Client: My target is BrxF, a P-loop-containing protein of the BREX-3 system from Cyanophyceae.

Target sequence: MNDHLERIVQAVQQINQAPELHRHRLILVVVAAMQTLSFQEIADQLGFHYINVNFELSQRLLEVSKQQQPIKAFRLLNDEIIGQPVQQGLVLDHFEILFDPGLRLDPMRYLLDVSRYYTVVARWNGSYDKGYLVYAEPGHPEYVQYQPKDGVIISVESNP

Starting 90-residue minibinder: MEEFEKEFEEHKEYLKDNPPEDHDDAKRFLERIIKTVEKFKDKVSEEKYKKALKKIYDFYDKVEKYPEGRLVKMVLELLKEVKEILEENN

This is the structural model for those sequences.
């Protein structure tokens, strides 16, 4: 039994039971190295729609020229990949492609917007340090530093 | 060549279910693609075989320069390119 999985599921369920307290229901799960955590199982237990964003968007972009990618990326993401599932929540696994500057997306803004209508659980493969979510490093084209004002951070750390 | 197509579709499904978490994972996946290309060595021209392997090894040499979050996109693009090389009529 993965105690981290149960902790995440219960935290998400508590947020869902009091949606008036959360303008944005965005739960970012920071997973420490060496932790084995199945986001598919989290989705199954919550009854949420699971999406591997890196794979789904990358596959669709194979048929799109580099010049057309920033023009089409939002529609592919919003209309084809996210869509309007019947479930009230989403589990976004592997979404780092959204930070590609060549796609000209604003991924944190988009996720916050979606989280007004769906409960969004997203795997954060970067770090969380001193109140900031960080992806990549300063100077890297995909560098992101995000100070969460809305949403919930759950850290899954290595415990003895 | 239907077996070849099946092998490449299996690589895509594996990548979907087992995305590389770091550059070493990506390198291990490239080695799987190399083995597939080698399996079909006698079913394609030597020129196509060498061109496909060169594409994979060139990627292998550069893989550490890609951000880890881009690896799935880059590997999918490589799979498409290798498949197209092996399927050329030239």
């Amino acid at each position: 039994m993965n105690d981290h999985l149960e902790r995440i599921v219960q935290a998400v369920q508590q947020i869902n039971q009091a949606p008036e307290l959360h303008r944005h229901r965005l739960i970012l799960v920071v997973v420490a190295a060496m932790q084995t955590l199945s986001f598919q199982e989290i989705a199954d237990q919550l009854g949420f729609h699971y999406i591997n964003v890196n794979f789904e968007l990358s596959q669709r972009l194979l048929e799109v020229s580099k010049q057309q990618q920033p023009i089409k990326a939002f529609r592919l993401l919003n209309d084809e990949i996210i869509g309007q599932p019947v479930q009230q929540g989403l589990v976004l696994d592997h979404f780092e492609i959204l930070f590609d500057p060549g796609l000209r997306l604003d991924p944190m803004r988009y996720l916050l917007d979606v989280s007004r209508y769906y409960t969004v659980v997203a795997r954060w493969n970067g770090s969380y340090d001193k109140g900031y979510l960080v992806y990549a490093e300063p100077g890297h084209p995909e560098y992101v530093q995000y100070q969460p004002k809305d949403g919930v951070i759950i850290s899954v750390e290595s415990n003895p | 060549m239907e077996e070849f197509e099946k092998e490449f579709e299996e690589h895509k499904e594996y990548l979907k279910d087992n995305p590389p978490e770091d550059h070493d994972d990506a390198k291990r996946f490239l080695e799987r693609i190399i083995k597939t290309v080698e399996k079909f060595k006698d079913k394609v021209s030597e020129e196509k075989y060498k061109k496909a392997l060169k594409k994979i090894y060139d990627f292998y040499d550069k893989v550490e320069k890609y951000p880890e979050g881009r690896l799935v996109k880059m590997v999918l693009e490589l799979l498409k390119e290798v498949k197209e090389i092996l399927e050329e009529n030239n």

Where do they meet?

Consultant: The structures, and every verdict on binding, are computed rather than measured. Binder helix 4 lies along the target's F55, S58, Q59 and L62 and reaches its acidic D100 and E142. Binder K16, on helix 1, meets target N52 and F55, and loop residue P19 touches target H94. Each mutant is compared with the parent, the best design so far.

Client: Gain, loss or no change from G69L+K80W?

Consultant: A large predicted loss. In the parent, the backbone of G69 hydrogen-bonds to target Y135, while K80 bonds to the backbone of target L62 and pairs with E63. The mutant has no reliable placement. Leucine may crowd helix 4's approach, and tryptophan removes a useful charge; either could be responsible.

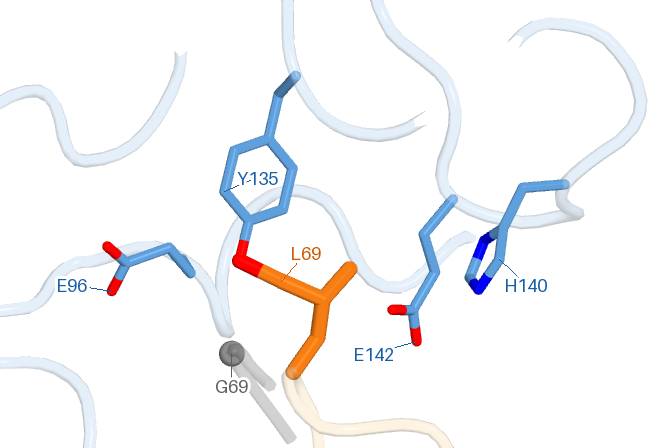
G69L near target E96, Y135, H140 and E142, with the old side chain gray, the new one orange and target residues blue. In every panel, a dashed line is a polar contact in that particular model; the text counts only contacts that most of the models share.

Client: Would K16Q+R70V+K73R make binding worse or better?

Consultant: Far worse, the prediction says, with no dependable binding mode. Parent K16 forms a salt bridge with target E56, R70 with D100 and E142, and K73 with D100. Removing two positive charges facing acids plausibly hurts, though the three changes cannot be separated.

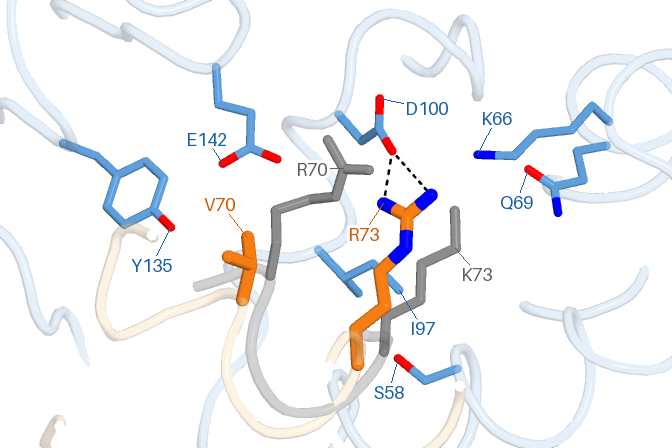
K73R and R70V near target S58, I97, D100 and E142.

Client: Does P19N+K73L+L76S weaken or strengthen the grip?

Consultant: It strengthens the predicted grip, and this becomes the parent. Binder N19 keeps the contact with target H94 and adds a hydrogen bond to N54. L73 gives up lysine's links to Q69 and D100, but nestles against S58 and L61, its backbone bonding to S58. S76 covers less surface than leucine, yet bonds to Q59 and still touches L62. Elsewhere, binder K12 reaches F55 and Q59, while R70 loses E142. The trio may match polar and greasy surfaces better, but the credit is shared.

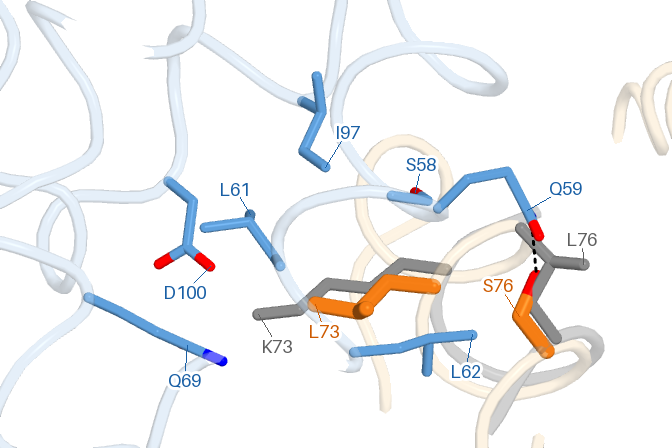
K73L and L76S near target S58, Q59, L61 and L62.

Client: Gain, loss or no change from E21R+E68I?

Consultant: No real change is predicted, so the parent stays. Binder E21, in a loop, only grazes target H94, R123 and N125, and arginine finds no steady partner. Position 68 skims target Y135 as either residue. Both seem too peripheral to matter much.

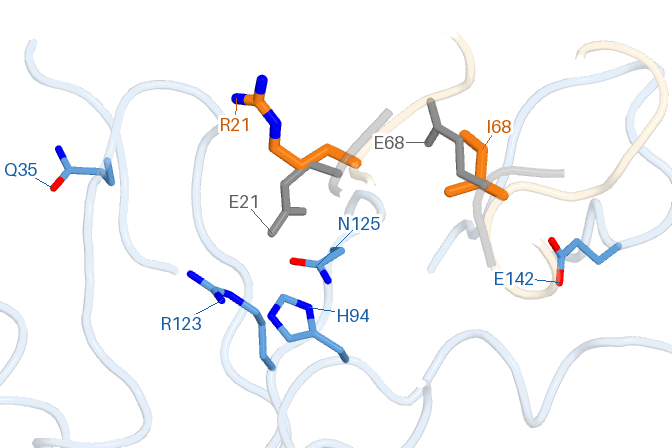
E68I and E21R near target H94, R123, N125 and E142.

Client: Would K16R+F29I make it worse or better?

Consultant: Better, by prediction, and both changes carry forward. Binder R16 does what lysine did, lying against target F55 with a backbone hydrogen bond to N52. Position 29, on helix 2, has no steady target contact before or after. The contacts don't explain this gain.

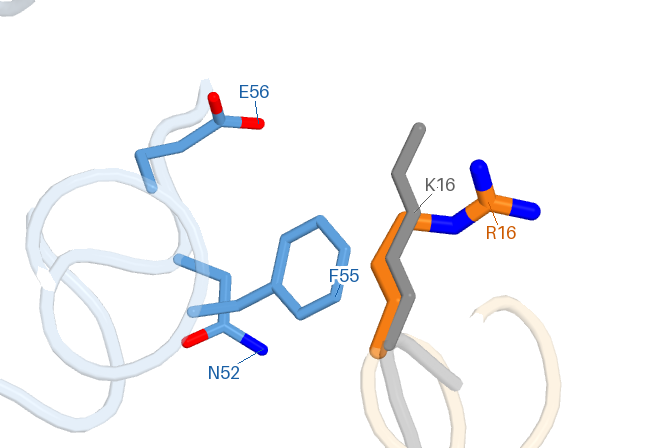
K16R near target N52, F55 and E56.

Client: Does N19F+L73D weaken or strengthen the grip?

Consultant: It greatly weakens the predicted grip, leaving no convincing complex. Phenylalanine cannot make N19's side-chain hydrogen bond to target N54. Aspartate puts a charge where leucine met target S58 and L61, and stripping water from it is probably costly. Either could suffice.

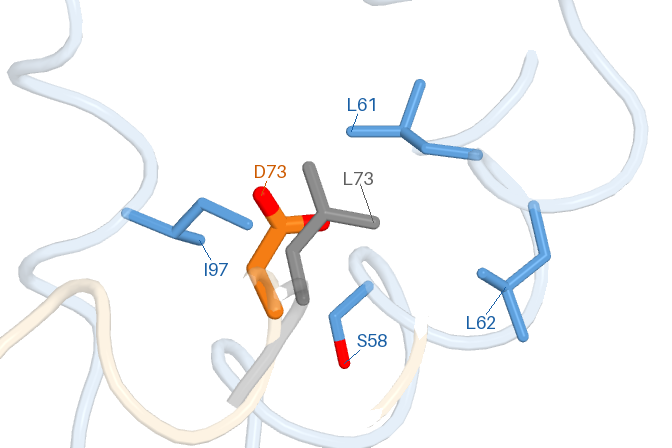
L73D near target S58, L61, L62 and I97.

Client: Gain, loss or no change from Y14F+G69S?

Consultant: Essentially no predicted change, and neither is kept. Binder position 14, on helix 1, makes no steady target contact. Serine at 69 touches target E96 and hydrogen-bonds to E142, where glycine only brushed the surface. However, binder P67 loses E142, and binder E21 comes close to the like-charged target E96, possibly offsetting the new bond.

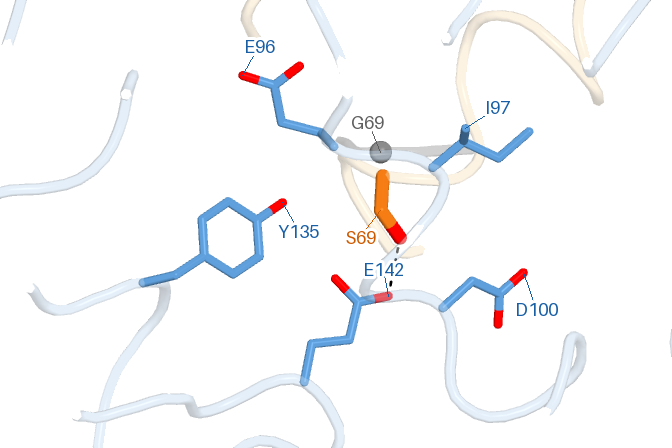
G69S near target E96, D100, Y135 and E142.

Client: Would R16L+P67L+E77P make it worse or better?

Consultant: Much worse in the prediction, which finds no trustworthy docking. Parent R16 rests on target F55, P67 touches E142, and E77 meets L62 and pairs with K66. Proline inside helix 4 is a natural suspect because it disrupts backbone hydrogen bonding, but it isn't tested alone.

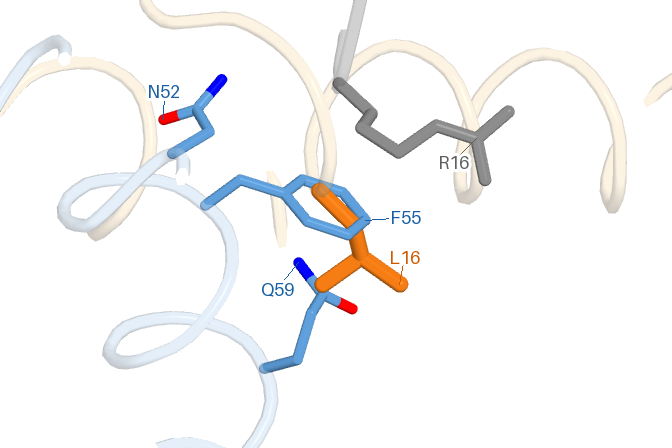
R16L near target N52, F55 and Q59, with the mutant laid onto the earlier design's pose.

Client: Does N19L+R70A weaken or strengthen the grip?

Consultant: It sharply weakens the computed grip, and the binder's position becomes uncertain. Leucine is close to asparagine in size but cannot reproduce its hydrogen bond to target N54, and alanine removes the salt bridge to D100. Losing polar anchors on separate parts of the binder probably explains it.

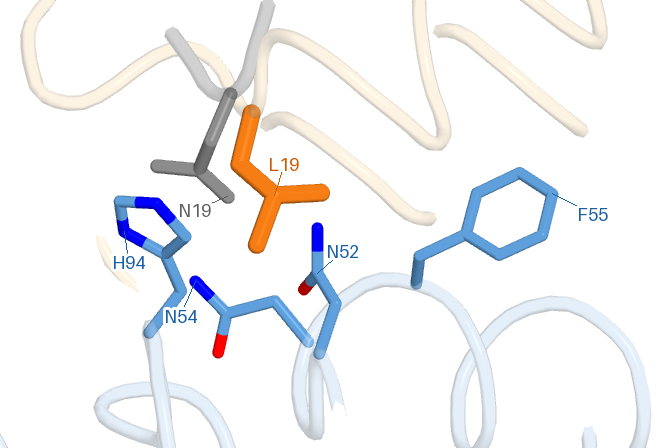
N19L near target N52, N54, F55 and H94, with the mutant laid onto the earlier design's pose.

Client: Gain, loss or no change from L30G+G69S?

Consultant: A predicted gain, giving a new parent. Binder S69 touches target E96 and D100 and hydrogen-bonds to E142. Binder K80 gains contact with L62, while R70 lies less closely against D100 but keeps its salt bridge. Position 30, on helix 2, has no steady target contact. Since G69S was neutral alongside Y14F, serine alone cannot be credited; L30G may shift the helices subtly, though the contacts don't establish that.

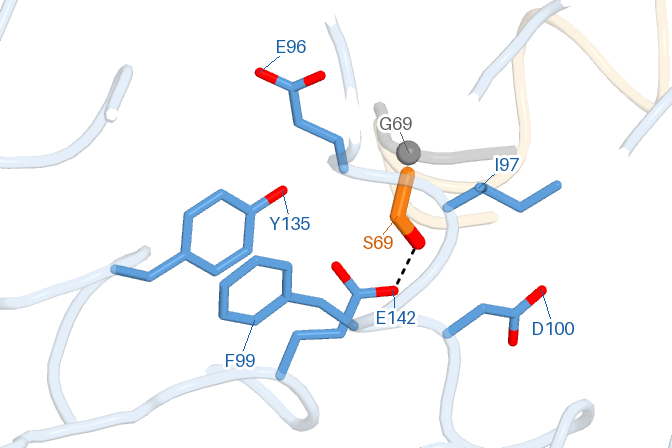
G69S near target E96, F99, D100 and E142.

Client: Would N19R+S76N+E77H make it worse or better?

Consultant: Far worse, as modelled, with no credible arrangement on the target. Parent N19 and S76 hydrogen-bond to target N54 and Q59, and E77 leans on L62. Arginine and asparagine can also hydrogen-bond, but their greater reach may not suit these spots. The individual effects are unresolved.

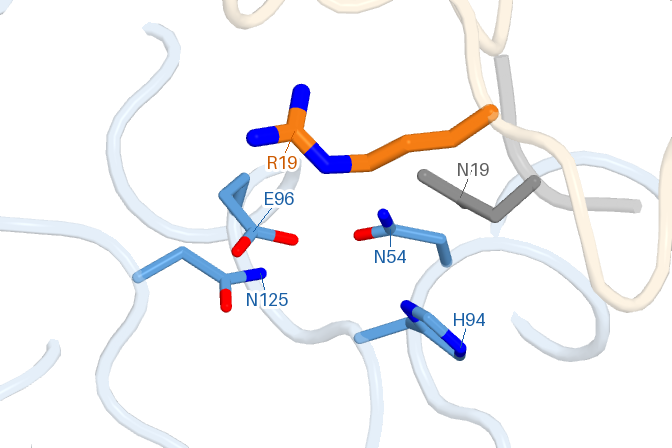
N19R near target N54, H94, E96 and N125.

Client: Does R16K+N19L+R70A weaken or strengthen the grip?

Consultant: It weakens the predicted grip severely, again without a reliable complex. Lysine at binder position 16 held target N52 and F55 in earlier parents. The likelier cause is N19L+R70A, which removes the links to target N54 and D100 and has already fared badly by itself.

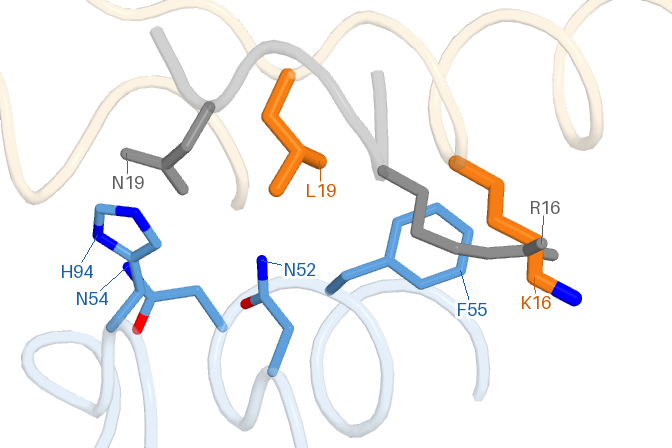
N19L and R16K near target N52, N54, F55 and H94.

Client: Gain, loss or no change from F40L+K51R?

Consultant: No appreciable change is computed, so the parent stands. These binder positions, on helices 2 and 3, have no steady target contact in either version, and both changes preserve the side chain's general character.

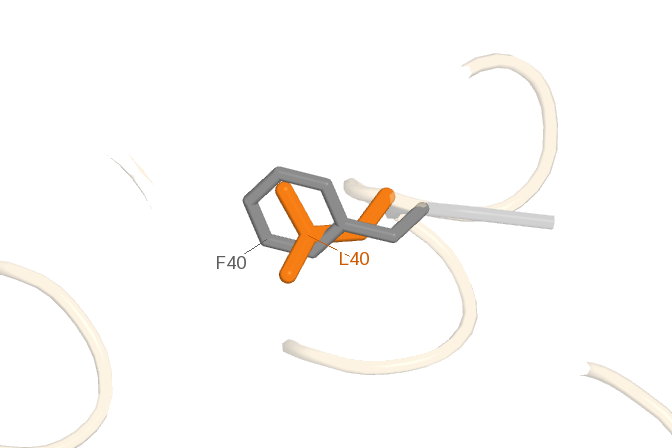
F40L, with no target residue close enough to be drawn.

Client: Would K12R+V44A+K51R make it worse or better?

Consultant: Neither, in the prediction, and none is kept. On helix 1, position 12 trades lysine's contact with target F55 for arginine's hydrogen bond to Q59, perhaps an even exchange. Binder positions 44 and 51 stay clear of the interface.

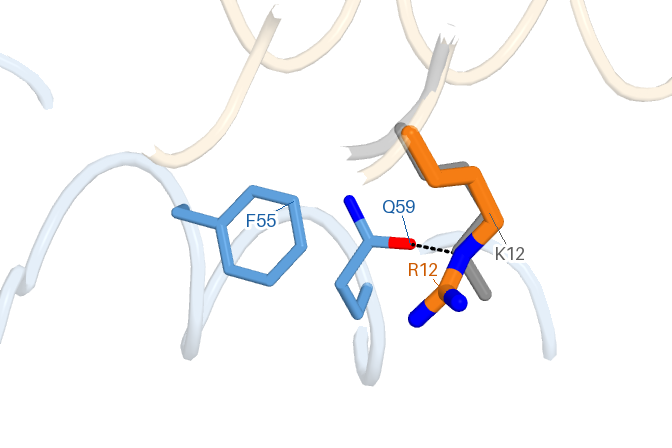
K12R near target F55 and Q59.

Client: Does E21D+V72I weaken or strengthen the grip?

Consultant: It weakens the predicted grip, so the parent remains. Binder D21 loses glutamate's faint touch on target H94. I72 extends valine's contact with N54 to S58 and I97, and binder R16 and S69 also gain contacts. Yet the hydrogen bonds from L73 to target S58 and from S76 to Q59 disappear. The extra bulk may nudge helix 4 out of register, though E21D could contribute.

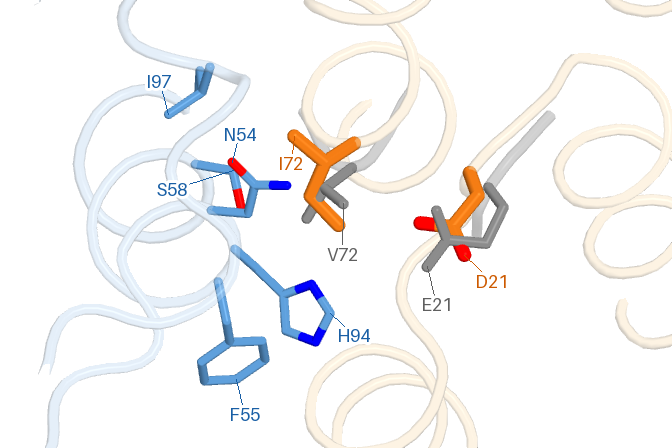
V72I and E21D near target N54, S58, H94 and I97.

Client: Which design comes out best overall?

Consultant: The one carrying K16R+P19N+F29I+L30G+G69S+K73L+L76S. It is predicted to bind far better than the start, with a confidently modelled interface.

Final sequence: MEEFEKEFEEHKEYLRDNNPEDHDDAKRIGERIIKTVEKFKDKVSEEKYKKALKKIYDFYDKVEKYPESRLVLMVSELLKEVKEILEENN

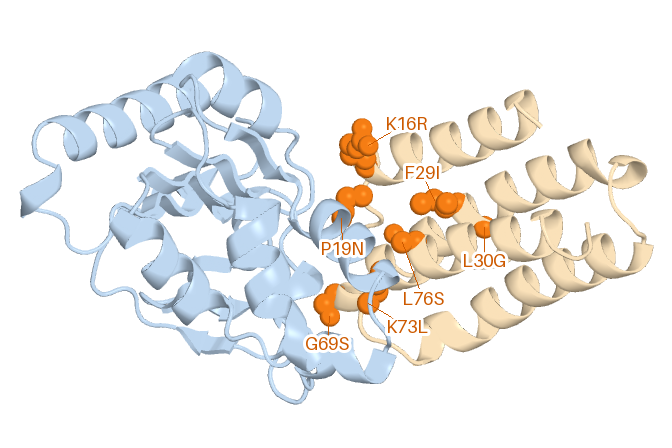
The final complex, with the target pale blue, the binder pale orange and side chains that differ from the start as orange spheres.

Client: What does this target want from a binder?

Consultant: The predictions favor a closely seated helix 4. That means small, polar S69 by target E96 and E142, positive R70 against D100, compact V72 at N54, and hydrophobic L73 on S58 and L61. Further along, S76 bonds to Q59, while E77 and K80 lie against L62. From helix 1 and the following loop, they favor K12, L15 and R16 around target F55, with N19 bonding to N54.

They disfavor bulk at binder position 69, larger residues at 72, an acid at 73, proline within helix 4, and giving up N19 or R70. These changes all come in combinations, so each lesson is an inference. Added contacts alone don't ensure a predicted gain, especially when existing hydrogen bonds are lost.